The starting design is a nanobody directed at the ribosome maturation factor RimM from Gammaproteobacteria.

Target sequence: MAGTAPHRHVVLGRVHGLFGVRGWVKVYSYTRPAEAILDYDRWWIGNEGARRCYQVVDGRVQGKTLVARLADDDGQPLPDRDAAVELLDLDIAVERADMPDPEPGEYYWFDLIGLKVVTVDDIDLGQVKAMMETGANDVLVVQGDRERLIPLVVDEYVMSVDLEAGVMTVDWDPDF

Starting nanobody: EVQLVESGGGLVQAGGSLRLSCVASGITISNNIMAWYRQPPGNERDWVATIYQELTLYADSVKGRFTVSRDNAKNTLYLQMNSLEPEDTATYYCWDQDNNIWGQGTLVTVSS

This is the structural model for those sequences.
């Protein structure tokens, strides 16, 4: 996930392909559910430091694929396939400020990466290094004296997350 | 071009074994979170296994029978499948979580 920068963009997807001849694009979404990326009115497309703002003027789920129609800064839809080709394989980001607050007990991955992880007995396990997606639960990769895999299951293994203090408290045997 | 290409699928009798391969090109997968998923006929895609560095996780339905591994020199992900059951019949896909790239899949059919 994207890190913390002064003007914060969070990468939520990538332009994967072209759809039709009128400048529609296919979108790989990193959001869950995948179509949630379409809830954002503006996408910043490009590599970090070189992103340009596009308006999302239309979008839908097409089978297992997401498609979107984009407009430029002036509100003009991309006129053709050649204009859309310039966007291939570029990241799609949104401003962090445009992201809704998660539901209680839910967390964005980028908010969790880097948190200090302690047990309910105040034993320091290190920091959240990465998140693994699985079919059942997301899994925290916690890097300390060794790496630990802790399921992200609120009220079972993850007892609290204090984003302001930067601390996650887990019910986990430090020897496991 | 960036792609993941699975191979090693086929027809096997129950109790048999197969090893699937997923060769990455255009990217290096050695430090990425990599996974195997499978899609049984007429069903949704199910998670099978994930590997990150030396860490592995498995779905309950395959734990003890399947082993995910990686050969960084060959830029290749493997799935060793032992004690296959008819319920393991599916198209198997590899997935690079870091880049959100899927392979096209390889079909495994396990006969009774």
């Amino acid at each position: 996930m994207a890190g913390t920068a002064p003007h914060r963009h969070v990468v939520l997807g990538r332009v994967h392909g072209l759809f039709g001849v009128r400048g529609w694009v296919k979108v790989y979404s990193y959001t869950r559910p995948a179509e949630a990326i379409l809830d954002y009115d503006r996408w910043w497309i490009g590599n970090e430091g070189a992103r340009r703002c596009y308006q999302v003027v239309d979008g839908r789920v097409q089978g297992k694929t997401l498609v979107a129609r984009l407009a430029d800064d002036d509100g003009q839809p991309l006129p053709d396939r050649d204009a859309a080709v310039e966007l291939l394989d570029l990241d799609i980001a949104v401003e962090r400020a445009d992201m809704p607050d998660p539901e209680p007990g839910e967390y964005y991955w980028f908010d969790l990466i880097g948190l200090k992880v302690v047990t309910v007995d105040d034993i320091d396990l290190g920091q959240v290094k990465a998140m693994m997606e699985t079919g059942a639960n997301d899994v925290l990769v916690v890097q300390g004296d060794r790496e630990r895999l802790i399921p992200l299951v609120v009220d079972e293994y993850v007892m609290s997350v204090d984003l302001e203090a930067g601390v996650m408290t887990v019910d986990w045997d430090p020897d496991f | 071009e960036v792609q993941l290409v699975e191979s090693g699928g086929g027809l096997v009798q129950a109790g048999g074994s197969l090893r699937l391969s997923c060769v990455a090109s255009g990217i290096t997968i050695s430090n990425n979170i990599m996974a195997w998923y499978r899609q049984p006929p007429g069903n949704e895609r199910d998670w099978v296994a994930t590997i990150y560095q030396e860490l592995t996780l498995y779905a309950d339905s395959v734990k003890g029978r399947f082993t995910v591994s990686r050969d960084n020199a060959k830029n290749t992900l493997y799935l060793q499948m032992n004690s296959l059951e008819p319920e393991d019949t599916a198209t198997y896909y590899c997935w690079d979580q870091d880049n959100n790239i899927w392979g096209q899949g390889t079909l495994v059919t396990v006969s009774s």

Numbering runs sequentially along each chain, not by an antibody scheme. All structures and binding outcomes here are computed, and none has been tested by experiment.

The binder sits across target strands and their adjoining loops. Its I33, T50 and Y52 gather around target M132, while L55 and L57 cover target L149. Framework W47 rests against the target loop at T134 and G135, and CDR3 reaches target E133, W109 and S29.

## Step 1: T50W and L57Y

In CDR2, T50 touches target M132, and L57 touches target V139 and L149. Replacing both with aromatics yields a binder predicted to grip far less firmly than the start. No reliable pose emerges. The rings may crowd the interface, though either could be responsible.

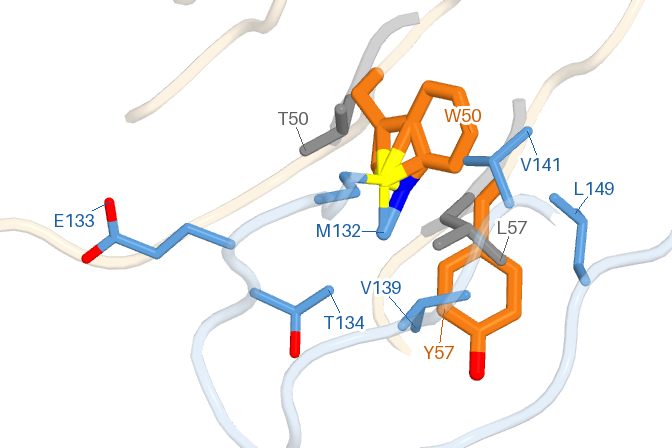
T50W and L57Y near target M132, V139 and L149, with old side chains gray, new ones orange and target residues blue. In every panel, a dashed line is a polar contact in that particular model; a bond that most other predictions lack is treated as absent in the text.

## Step 2: E54D, W95Y and N100Y

E54 in CDR2 has no lasting target contact. In CDR3, W95 leans on target E133, and N100 hydrogen-bonds to the backbone of target S29. Together the replacements produce tighter predicted binding, and all three are carried forward.

D54 stays free, and Y95 only grazes E133. Y100 lies against target Y30 and bonds through its backbone to target R14, while binder W102 gains a hydrogen bond to target Y28. This aromatic patch plausibly helps, but the step cannot apportion credit.

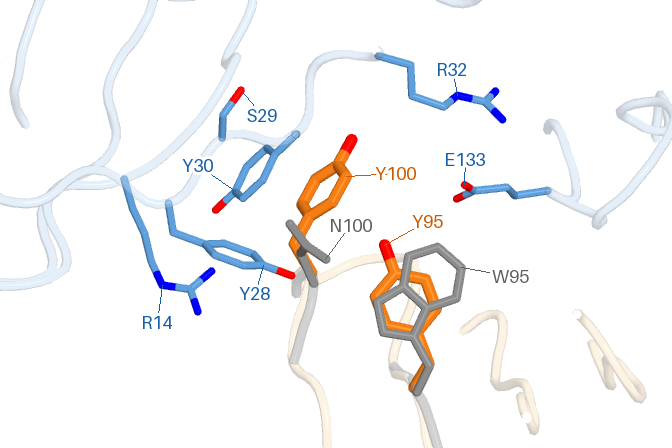
W95Y and N100Y near target R14, Y28, Y30 and E133.

## Step 3: Y52T

Y52 in CDR2 spreads over target K129, A130 and V141. The Y52T form is predicted to perform on a par with the best design so far, and is not kept.

T52 and the backbone of binder D54 now hydrogen-bond to target E147, bringing the two acids close. Binder Q97 loses its contacts with target W109 and E133, and L57 leaves target V139. Gains and losses seem to cancel.

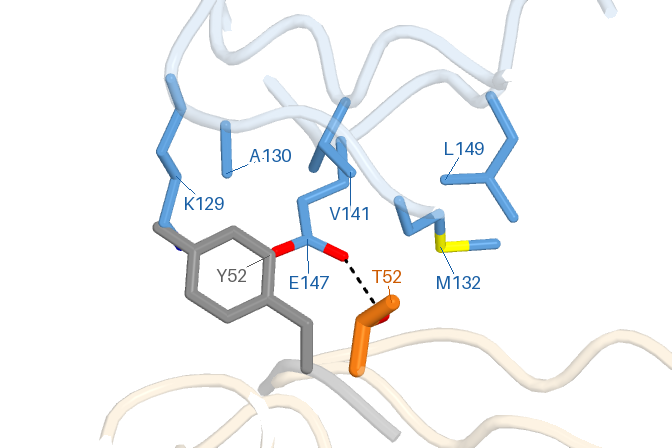
Y52T near target K129, A130, V141 and E147.

## Step 4: Y52L, L57F and Y100W

Y52 covers target K129, A130 and V141, L57 meets target M132 and V139, and Y100 engages target R14 and Y30. The combination is expected to weaken binding and is dropped.

The pose shifts. L52 only skims the tyrosine's partners, F57 meets M132 and target L149, and W100 keeps Y30 without the R14 bond. Despite new contacts elsewhere, binder I33, L55 and Q97 each lose one, suggesting a poorer overall fit.

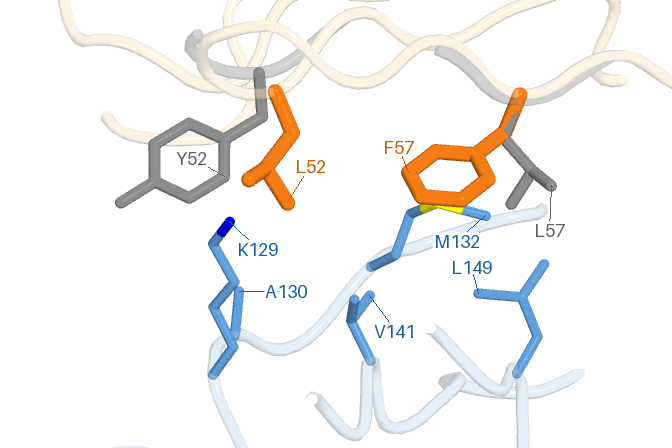
Y52L and L57F near target M132, V141 and L149, with the old binder laid onto the new pose.

## Step 5: T50G

T50 presses against target M132. The prediction for T50G is a gain in affinity, and the glycine is carried forward.

G50 hardly reaches M132, but framework Y37 now hydrogen-bonds to the side chain of target E133, and framework W47 to its backbone. Removing the threonine side chain probably lets this loop settle against the framework. A residue can touch the target and still be in the way.

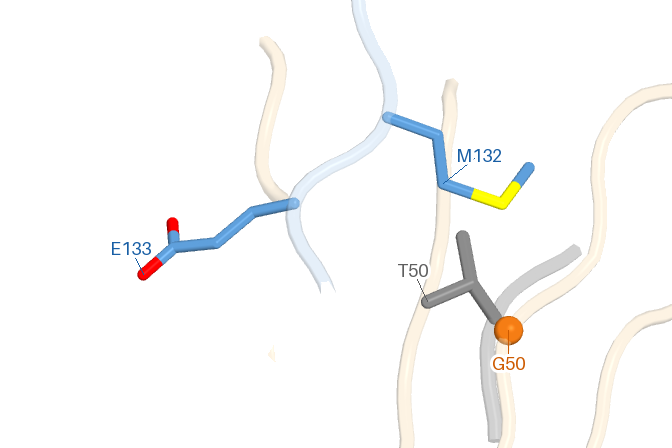
T50G beside target M132 and E133.

## Step 6: Q97R and Y100F

Q97 in CDR3 rests on target W109 and bonds to the backbone of target M131 and E133, while Y100 engages target R14 and Y30. The pair yields a binder predicted to grip far less firmly than the best design so far, and is discarded.

The variant has no dependable pose. Arginine is longer and lacks glutamine's side-chain acceptor, so it may break the backbone pairing, but the loss of the tyrosine hydroxyl could also matter.

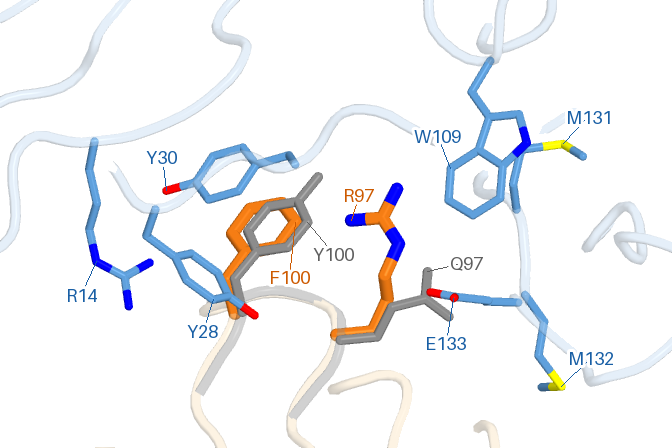
Q97R and Y100F near target Y30, W109, M131 and E133, with the variant laid onto the earlier design's pose.

## Step 7: Y100N

This replacement restores the original residue where Y100 meets target R14 and Y30. It produces looser predicted binding, so tyrosine stays.

N100 returns to the backbone of target S29, and binder W102 loses its bond to target Y28. New bonds from binder Y95 and Q97 to target R32 evidently fail to compensate. Tested alone, the tyrosine proves useful to the model, probably by organizing the aromatic patch.

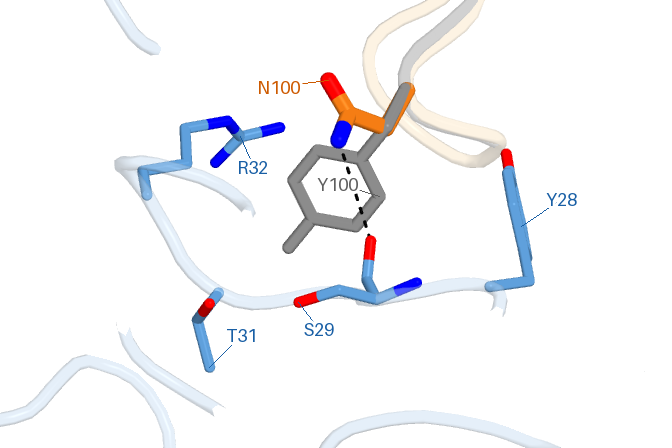
Y100N near target Y28, S29 and R32, with the old binder laid onto the new pose.

## Step 8: L55R

L55 in CDR2 lies along the target strand at E147, R148 and L149. The L55R form is predicted to perform worse than the best design so far, and is set aside.

R55 keeps L149 and bonds to the backbone of E147, but forms no salt bridge. A compact nonpolar side chain seems to cover this strand better.

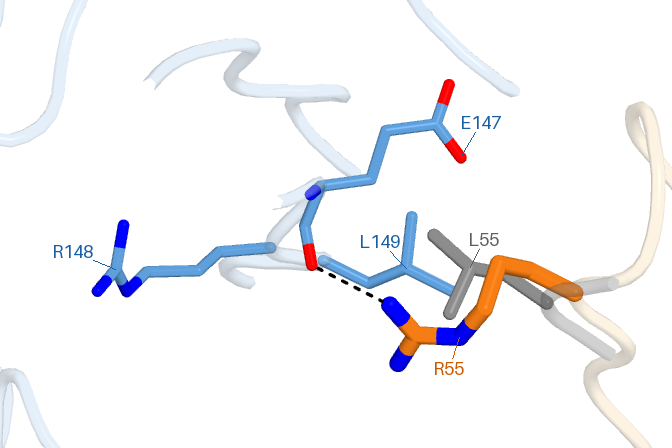
L55R beside target E147, R148 and L149.

## Step 9: D98N

D98 in CDR3 has no persistent target partner. Neutralizing it is expected to leave binding about as it is, and aspartate remains.

N98 is equally uninvolved, so the charge here probably matters little. The bond from binder Y37 to target E133 disappears, for no evident reason.

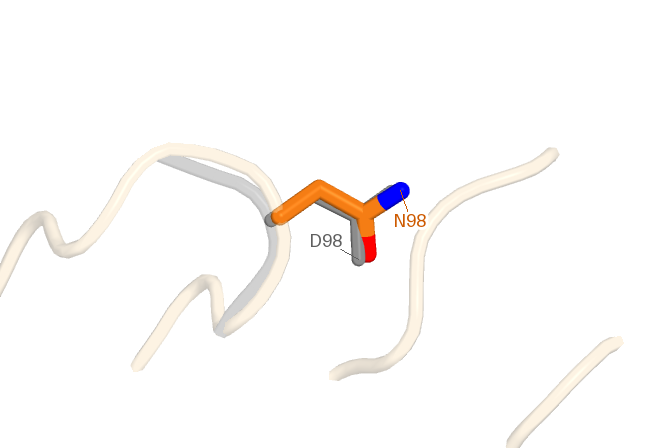
D98N, with no target residue close enough to be drawn.

## Step 10: L55V and Y100W

L55 spans target E147 to L149, and Y100 meets target R14 and Y30. The computed result of replacing both is a loss in affinity, so neither replacement is kept.

The shorter V55 no longer reaches target R148. W100 trades the tyrosine's partners for target Y28. Either change could account for the loss.

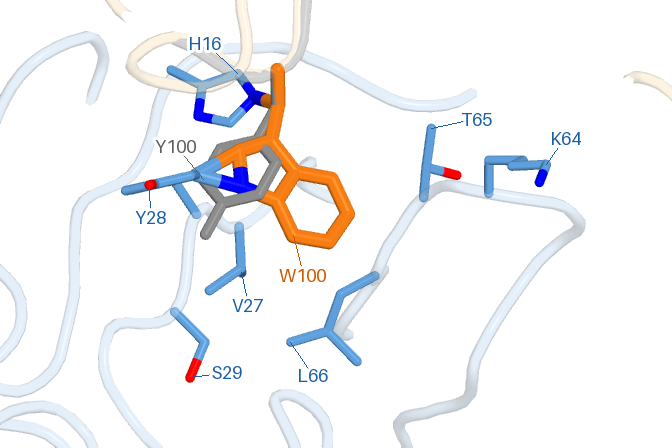
Y100W near target V27, Y28 and S29, with the old binder laid onto the new pose.

## Step 11: L55Y and Y100W

The same residues are replaced, L55 on the target's E147 strand and Y100 beside target R14 and Y30. This yields a binder predicted to grip far less firmly than the best design so far, and it is dropped.

Y55 bonds to E147 and touches target L149 but misses R148. W100 contacts Y30 without the R14 bond. Since step 10 shares Y100W, the steeper fall suggests that a bulky ring suits position 55 even less than valine.

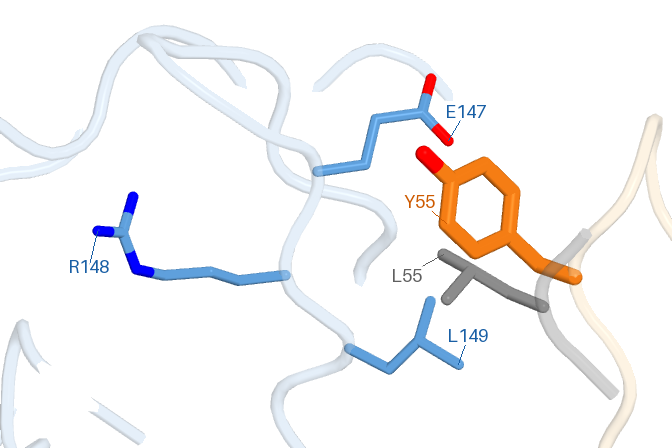
L55Y beside target E147, R148 and L149.

## Step 12: L57F

L57 now nestles among target M132, V139 and L149. On its own, L57F produces looser predicted binding, and leucine stays.

F57 keeps V139 and reaches target T134, but leaves M132 and L149. A flat, rigid ring seems to fit here less well than a branched chain, consistent with steps 1 and 4.

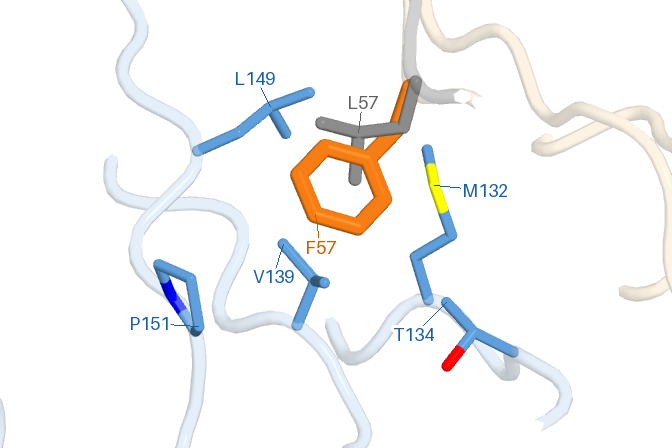
L57F among target M132, T134, V139 and L149.

## Step 13: L55K

L55 still covers target E147, R148 and L149. The L55K form is predicted to perform worse than the best design so far, and is not retained.

K55 holds only L149 and brings its charge near target R146. Repulsion may contribute, but reduced coverage of the strand is common to every replacement tried here.

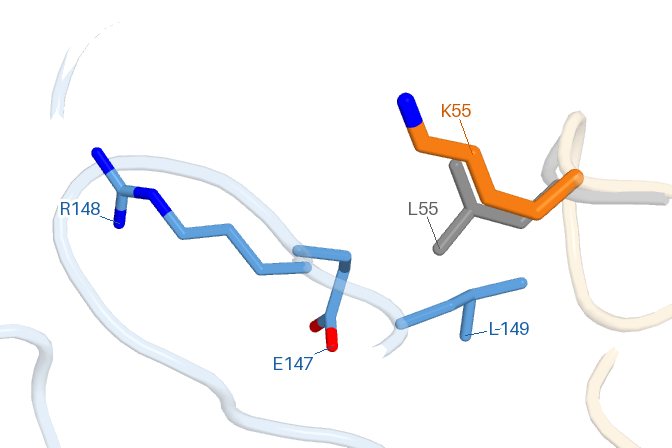
L55K beside target E147, R148 and L149.

## Step 14: N32H and Y52T

N32 in CDR1 makes no regular target contact, while Y52 touches target K129 and V141. The pair is expected to improve binding, and both are carried forward.

H32 gains no lasting partner. T52 keeps V141 and, with the backbone of binder D54, bonds to target E147. Binder L57 again leaves target V139, but unlike in step 3, Q97 keeps its contacts. The difference could come from H32 or from the glycine now at position 50.

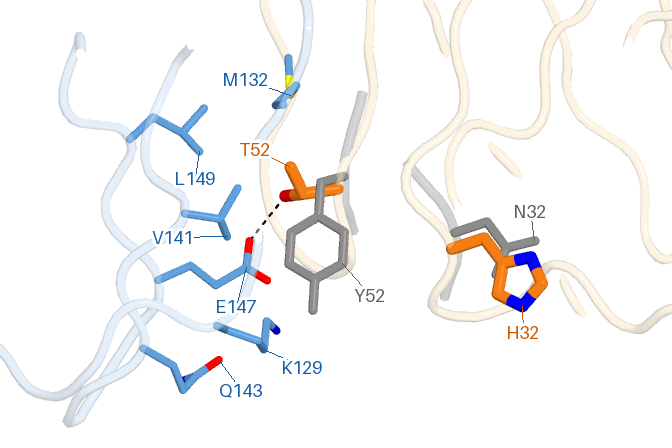
N32H and Y52T, with target K129, M132, V141 and E147.

## Step 15: I33L and Y100V

I33 in CDR1 touches target M132, and Y100 engages target R14 and Y30. The prediction for this pair is lower affinity, and neither is kept.

L33 retains M132, and V100 touches target Y28 and Y30 without the R14 bond. Binder T52, L55 and Q97 lose target V141, R148 and W109, respectively. The binder appears less well seated, though the cause cannot be assigned to one replacement.

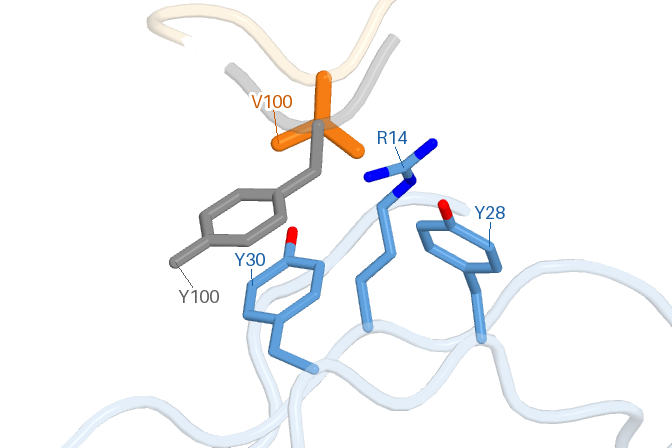
Y100V near target R14, Y28 and Y30.

## What the target wants

The best design overall comes from step 14 and carries N32H, T50G, Y52T, E54D, W95Y and N100Y. It has a confidently modelled interface and is predicted to bind far better than the start.

Final sequence: EVQLVESGGGLVQAGGSLRLSCVASGITISNHIMAWYRQPPGNERDWVAGITQDLTLYADSVKGRFTVSRDNAKNTLYLQMNSLEPEDTATYYCYDQDNYIWGQGTLVTVSS

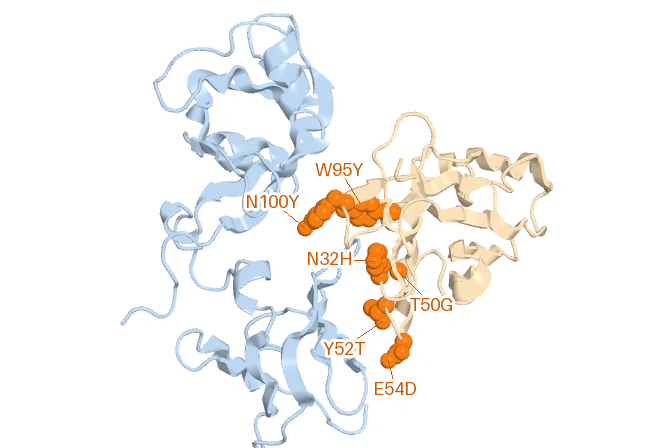
The final complex, with the target pale blue, the binder pale orange and side chains that differ from the start as orange spheres.

The predictions favor aliphatic side chains over the target's strands, with binder I33 and L57 on target M132 and binder L55 along target E147 to L149. They favor glycine at binder position 50, apparently leaving room for framework Y37 and W47 to bond to target E133. Threonine at 52 offers a bond to target E147, although its gain appears only alongside H32 and G50.

In CDR3, they support keeping Q97 against target W109 and the backbone of M131 and E133. They also favor Y100 by target R14 and Y30, with binder W102 on target Y28. They disfavor positive charge at binder position 55, aromatic bulk at 55 or 57, and giving up the tyrosine at 100.